The target is a Sneathia protein containing a polymorphic toxin type 50 domain, and may be just one domain of it.

Target sequence: MKYNDSKKYVDLKTKAKTTVHSGKQGKHILGHNNYQGGSYVFDTVDIQDLVNKYAENEELKFKPDGNWNKVEIIEIDEYIGMYINKNKIEIYETKRFSIHYSKIGIHIVPRKEN

Starting minibinder: QLVRIRDGGEIYRLRMSERSLFEFLAALERYLARRGDSTSPDDRELRELARVLRRVRVRIERERAQ

This is the structural model for those sequences.
């Protein structure tokens, strides 16, 4: 049940860990044991530095199901990884990524360009 | 630059450096080797993608030899 808008926002610093979670991030690192053929971040990217620089972390919003929204979308002026769409027919280097927050750490995922 | 490739009734849209293509293809081949005869939809799609990327690699190598 929704009560009011102030309950929909959670300060990221009080609810989420800002250190990159290696297991979650490994699903998006080429050659990592957890990698399964999807979008990946280039090995030249310092992911923790990227998170430190671009994570805004001023508020998190709740989703319709009552859980807080843990994702931010960022675009920067350099390519950070390879985007691969769901059916694997659109593949390109991208400047866009999402930052995924959780209580056990952060990871990023390359995203489709506008 | 954008490369459009028709294969198996699909049109693939690829835009990446040659280095990124070679690195990705090598990793994809390694992943698929671990999957063996898997018939999962994801693995089938990745095998098709690997075939397309090998065609692009052959084309690149041929152009470099000229």
């Amino acid at each position: 049940m929704k009560y009011n808008d102030s309950k929909k926002y959670v300060d990221l610093k009080t609810k989420a860990k800002t250190t990159v979670h290696s297991g979650k991030q490994g699903k998006h690192i080429l050659g990592h044991n957890n990698y399964q053929g999807g979008s990946y971040v280039f090995d030249t990217v310092d992911i923790q530095d990227l998170v430190n620089k671009y994570a805004e972390n001023e508020e998190l919003k709740f989703k319709p199901d009552g859980n807080w929204n843990k994702v931010e979308i960022i675009e920067i002026d350099e390519y950070i990884g390879m985007y691969i769409n769901k059916n694997k027919i659109e593949i390109y280097e991208t400047k866009r990524f999402s930052i995924h927050y959780s209580k056990i750490g952060i990871h990023i995922v390359p995203r489709k360009e506008n | 630059q954008l490369v459009r490739i028709r294969d198996g009734g699909e049109i693939y849209r690829l835009r990446m450096s040659e280095r990124s293509l070679f690195e990705f293809l090598a990793a994809l081949e390694r992943y698929l080797a671990r999957r063996g005869d898997s018939t999962s939809p994801d693995d089938r799609e990745l095998r098709e993608l690997a075939r397309v990327l090998r065609r692009v690699r052959v084309r690149i190598e041929r152009e470099r030899a000229q």

The site combines strand residues (Met82, Ile84, Glu90 to Glu93) with loops carrying Leu30, Tyr40, Phe42, Lys88 and Ile89. The binder lays its second strand along the target's and brings two helices against the loops.

All structures and outcomes here are computed, not measured. Each design makes swaps in the template, the best binder so far. Swapped residues are the binder's; their contacts are the target's.

## Design 1

Problem. Leu14, on the second strand, packs against Ile91. Rate Leu14Phe for predicted binding: helps, hurts, or neutral?

Solution. It hurts badly, leaving no reliable pose. An aromatic ring may suit this spot less well than leucine's smaller, branched tip.

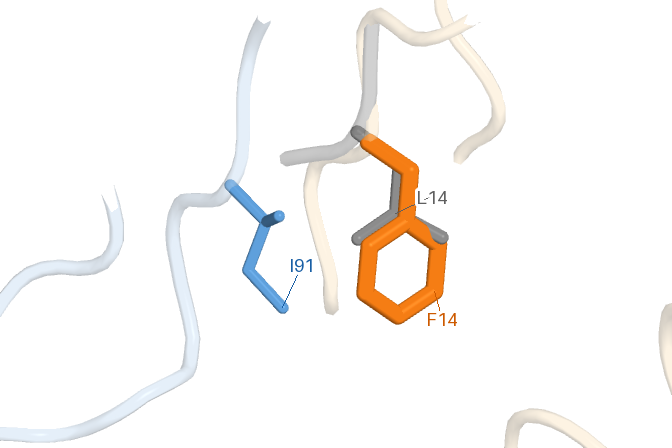
Leu14Phe beside Ile91, with the old side chain gray, the new one orange and target residues blue. Each close-up shows one of several predicted models, with close polar atoms joined by dashes; only those that persist from model to model count as bonds in the text.

## Design 2

Problem. Phe24, on the first helix, touches Tyr40 and Ile84. Predict the consequence of Leu14Phe + Phe24Gln for target engagement.

Solution. Probably much weaker engagement, again without a dependable pose. Leu14Phe is damaging alone, so glutamine's share is unknown.

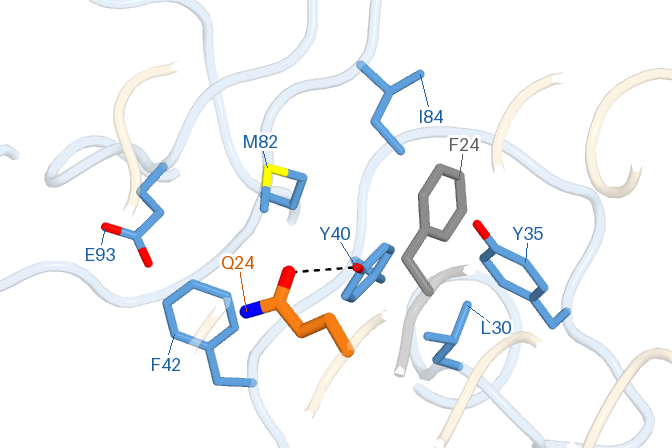
Phe24Gln amid Leu30, Tyr40, Met82 and Ile84.

## Design 3

Problem. Farther along Phe24's helix, Tyr31 rests on Gln36. Is the Phe24Gln + Tyr31His variant predicted to bind less well than the template?

Solution. Yes, far less well, and its placement is uncertain. A polar amide may suit Phe24's greasy surroundings poorly, though neither swap is isolated.

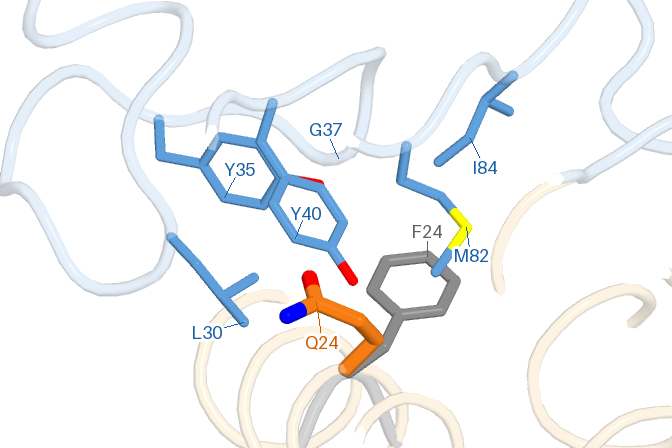
Phe24Gln, overlaid on the earlier design's pose, near Leu30, Tyr40 and Ile84.

## Design 4

Problem. Ser20, on the first helix, hydrogen-bonds to Glu93. Tell me whether Ser20Thr leaves predicted binding better or worse.

Solution. Better, and this becomes the template. Thr20 keeps the bond and packs against Phe42, Met82 and Glu93. Its extra methyl likely adds hydrophobic contact without sacrificing the hydroxyl.

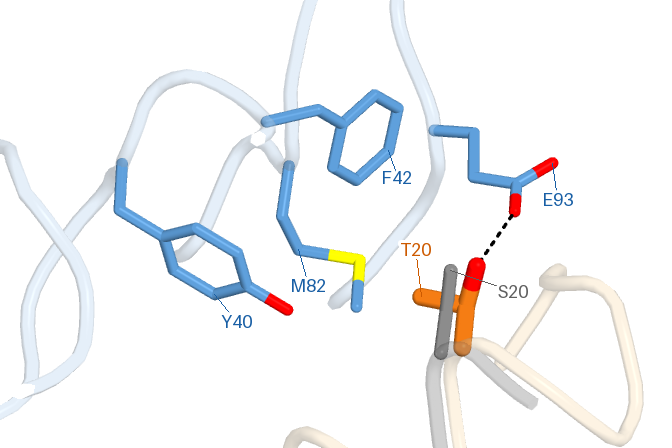
Ser20Thr beside Phe42, Met82 and Glu93.

## Design 5

Problem. Strand residue Ile11 grazes Ile89; Glu48, on the second helix, has no lasting contact. Tell me plainly whether Ile11Thr + Glu48Arg helps or harms modelled binding.

Solution. It helps, and both swaps join the template. Thr11 still only grazes Ile89 and Arg48 finds no steady partner, so contacts do not explain the gain.

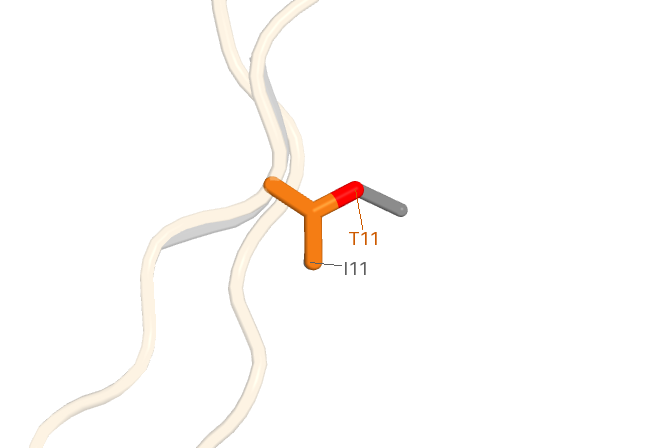
Ile11Thr, with no target residue close enough to draw.

## Design 6

Problem. On the strand, Glu10 touches Ile89. Arg15 makes backbone hydrogen bonds with Ile91 and Glu93, packs on Tyr92 and forms a salt bridge with Glu113. Rate Glu10Val + Arg15Tyr for predicted binding.

Solution. It hurts greatly. Of those contacts only the salt bridge disappears. Losing that charge pairing may matter, but valine could contribute too.

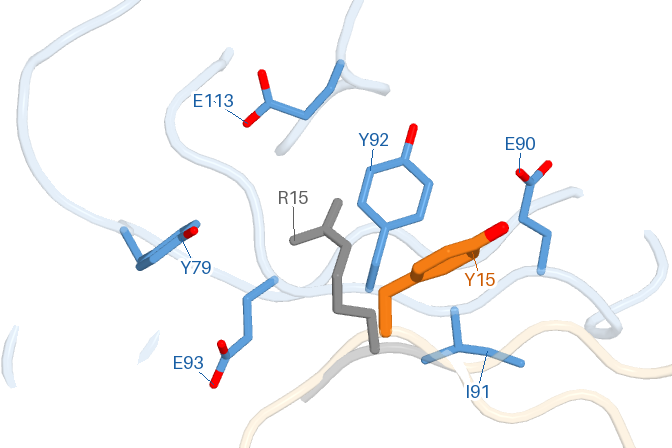
Arg15Tyr near Ile91, Tyr92, Glu93 and Glu113.

## Design 7

Problem. Loop residue Ser17 hydrogen-bonds to Glu93, while Phe24 now contacts Leu30, Tyr40, Met82 and Ile84. Predict the consequence of Ser17His + Phe24Leu for engagement.

Solution. Probably far weaker engagement. His17 keeps the bonds and adds packing on Glu93, but Leu24 reaches only Tyr40. The likelier cause is that leucine cannot span this broad hydrophobic patch.

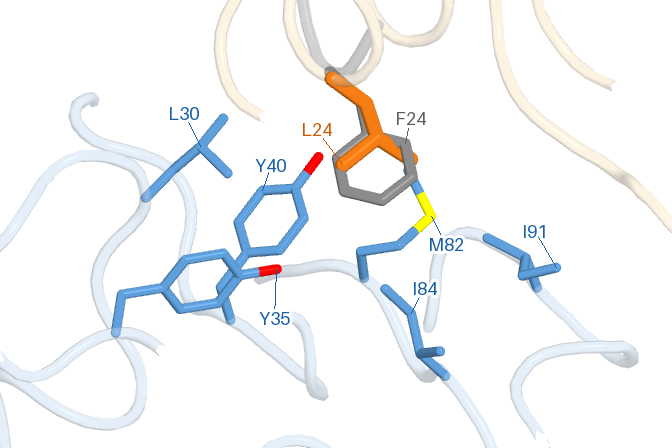
Phe24Leu amid Leu30, Tyr40, Met82 and Ile84.

## Design 8

Problem. Tyr31 lies against Gln36, and Leu49, on the second helix, against Ile91. Is the Tyr31His + Leu49Ile variant expected to bind less well than the template?

Solution. No, it is predicted to bind better and becomes the template. His31 packs on Leu30, Gly31 and Tyr35; Ile49 touches both Lys88 and Ile91. The binder's Arg34 gains a hydrogen bond to the target's Gly31 backbone, although Ser17, Thr20 and Phe24 each lose a contact. A closer fit to the loops may explain the gain, which belongs to the pair. It also points to Phe24Gln as the trouble in design 3.

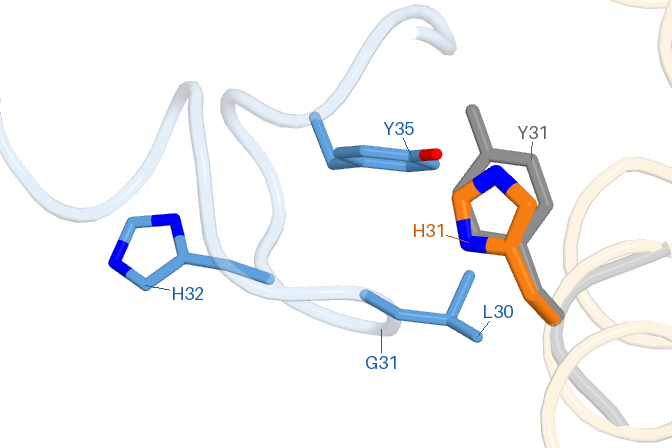
Tyr31His near Leu30, Gly31 and Tyr35, with the old binder overlaid on the new pose.

## Design 9

Problem. Leu14 still presses on Ile91. Tell me whether Leu14Gln leaves predicted binding better or worse.

Solution. Much worse. Gln14 hardly reaches Ile91, and contacts shift elsewhere. A polar amide presumably cannot replace leucine's close hydrophobic fit.

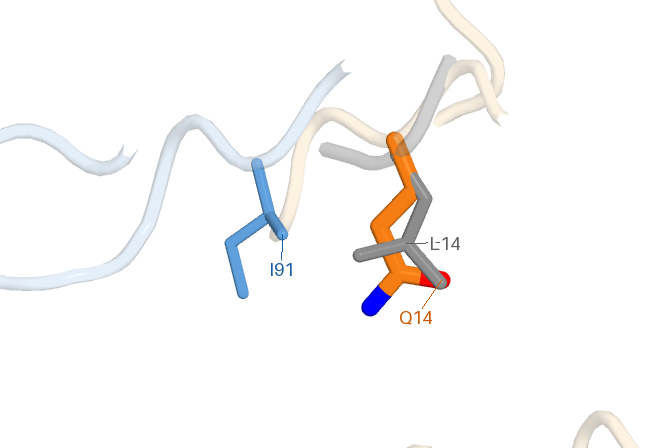
Leu14Gln beside Ile91.

## Design 10

Problem. Loop residue Met16 touches Met82 and Glu93 and shares Ile91 with Leu14. Tell me plainly whether Leu14Phe + Met16Ile helps or harms modelled binding.

Solution. It harms it severely. Phe14 does contact Ile91 here, but Ile16 retains only Met82, perhaps lacking methionine's reach. Given design 1, phenylalanine alone could account for the drop.

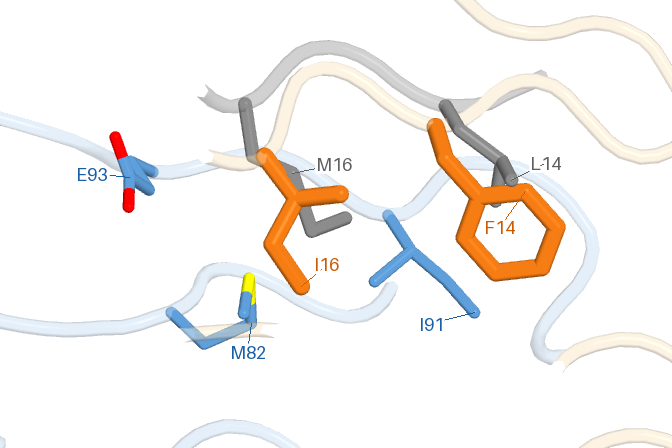
Leu14Phe + Met16Ile near Met82, Ile91 and Glu93.

## Design 11

Problem. Leu14 meets Ile91, and Arg34, on the first helix, hydrogen-bonds to Asn33 and the Gly31 backbone. Rate Leu14His + Arg34Lys for predicted binding.

Solution. It hurts considerably. His14 touches Ile91 and bonds to the Ile89 backbone, but Lys34 holds no steady contact. Lysine lacks arginine's forked hydrogen-bonding tip and histidine is a polar ring, so either could be responsible.

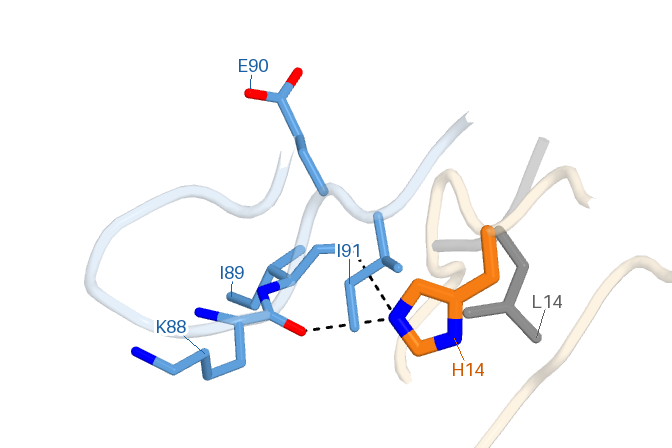
Leu14His beside Ile89 and Ile91.

## Design 12

Problem. Thr20 packs against Phe42 and bonds to Glu93; Leu28, on the same helix, brushes Leu30. Predict the consequence of Thr20Trp + Leu28Val for engagement.

Solution. Probably much weaker engagement, with no trustworthy pose. Tryptophan may overcrowd a space suited to a small hydroxyl-bearing residue, though valine is not tested separately.

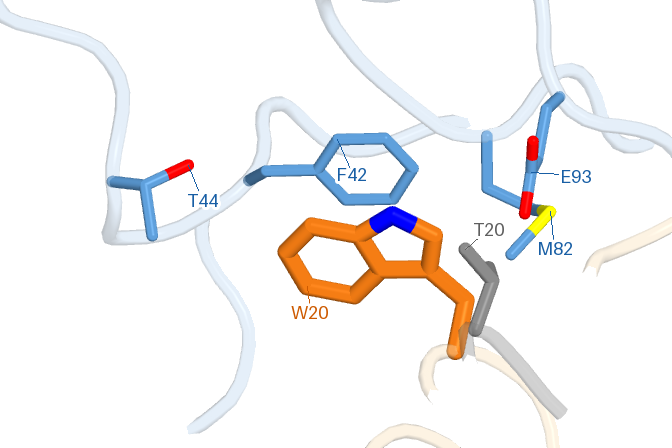
Thr20Trp near Phe42, Met82 and Glu93.

## Design 13

Problem. Arg13 pairs its backbone with Ile89 and Ile91 and lies against Glu90 and Tyr92; Leu14 contacts Ile91. Is the Arg13Asp + Leu14Val variant predicted to bind less well than the template?

Solution. Yes, far less well. The backbone bonds survive, but Asp13 brings a negative charge near Glu90, and the shorter Val14 scarcely meets Ile91. Repulsion and lost packing may both contribute.

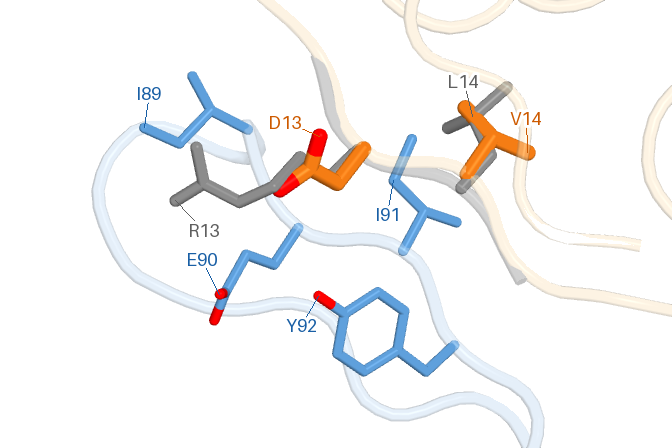
Arg13Asp + Leu14Val alongside Ile89, Glu90, Ile91 and Tyr92.

## Design 14

Problem. Tyr12, on the strand, packs against Ile89. Tell me whether Tyr12Ala leaves predicted binding better or worse.

Solution. Much worse. Ala12 still touches Ile89, but the binder's Glu10 loses that residue and Arg13 loses its packing on Glu90 and Tyr92. The ring may help seat the whole strand.

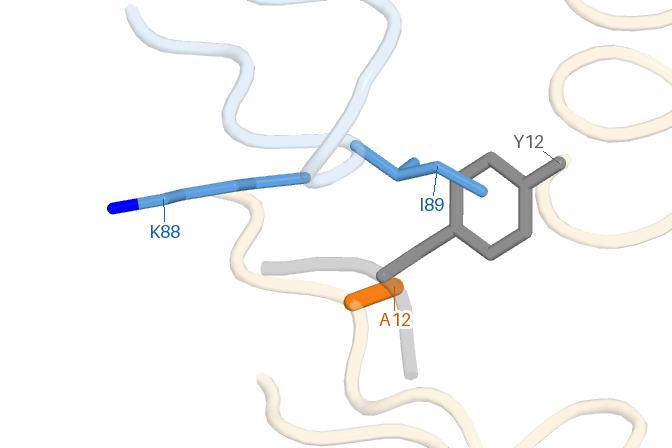
Tyr12Ala near Lys88 and Ile89.

## Design 15

Problem. Glu10 touches Ile89, and Phe24 covers Leu30, Tyr40 and Met82. Tell me plainly whether Glu10Phe + Phe24Arg helps or harms modelled binding.

Solution. It harms it greatly, and no convincing pose emerges. Burying arginine's charge in a hydrophobic patch is a plausible cause, though Phe10 may contribute.

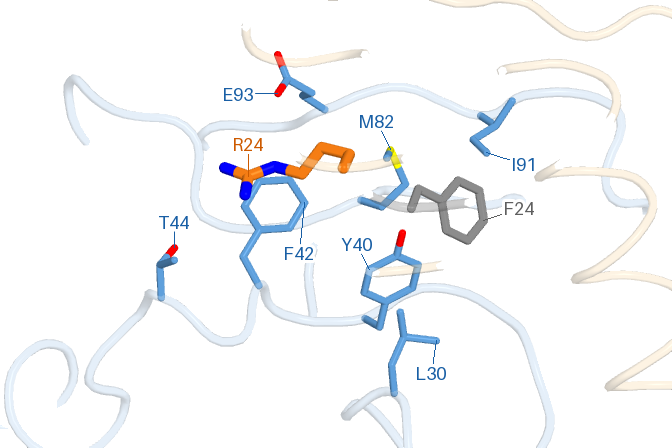
Phe24Arg amid Leu30, Tyr40, Phe42 and Met82.

## Design 16

Problem. Loop residue Leu2 skims Tyr92, and Glu10 rests on Ile89. Rate Leu2Ile + Glu10Lys for predicted binding.

Solution. About neutral, so the template stays. Both contacts persist, suggesting that position 10 packs through its carbon chain and tolerates either charge.

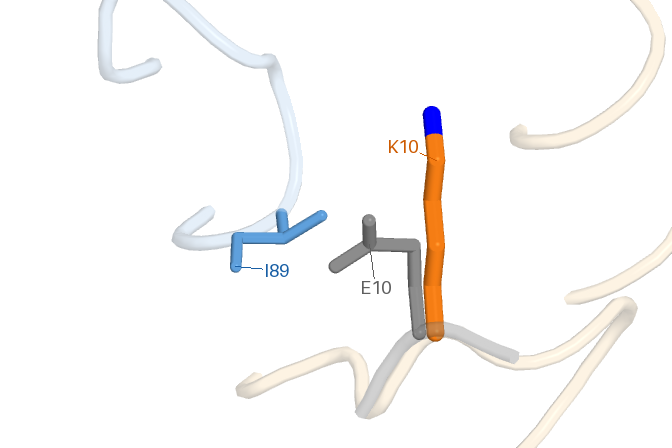
Glu10Lys beside Ile89.

## What the target wants

The best binder is design 8, carrying Ile11Thr + Ser20Thr + Tyr31His + Glu48Arg + Leu49Ile. It has a confidently modelled interface and is predicted to bind far better than the start.

Final sequence: QLVRIRDGGETYRLRMSERTLFEFLAALERHLARRGDSTSPDDRELRRIARVLRRVRVRIERERAQ

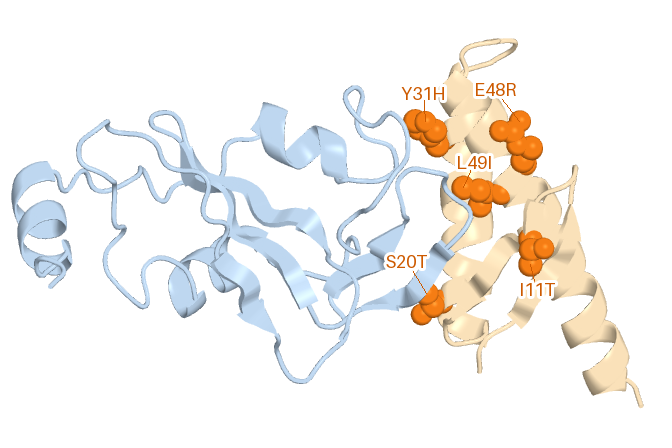
The final complex, with the target pale blue, the binder pale orange and side chains differing from the start as orange spheres.

The predictions favor a binder strand paired through positions 13 and 15 with the target's Ile89, Ile91 and Glu93. They favor a large ring at 12, leucine at 14 against the target's Ile91, and threonine at 20, bonding to its Glu93 while packing on its Phe42.

Evidence from paired swaps is less certain, but supports Phe24 across the hydrophobic patch, His31 together with Ile49, and keeping Arg13, Arg15, Met16 and Arg34. Thr11 and Arg48 help jointly, for unclear reasons.

The models argue against alanine at 12; aromatic, polar or shorter residues at 14; great bulk at 20; smaller, polar or charged residues at 24; and negative charge beside the target's Glu90.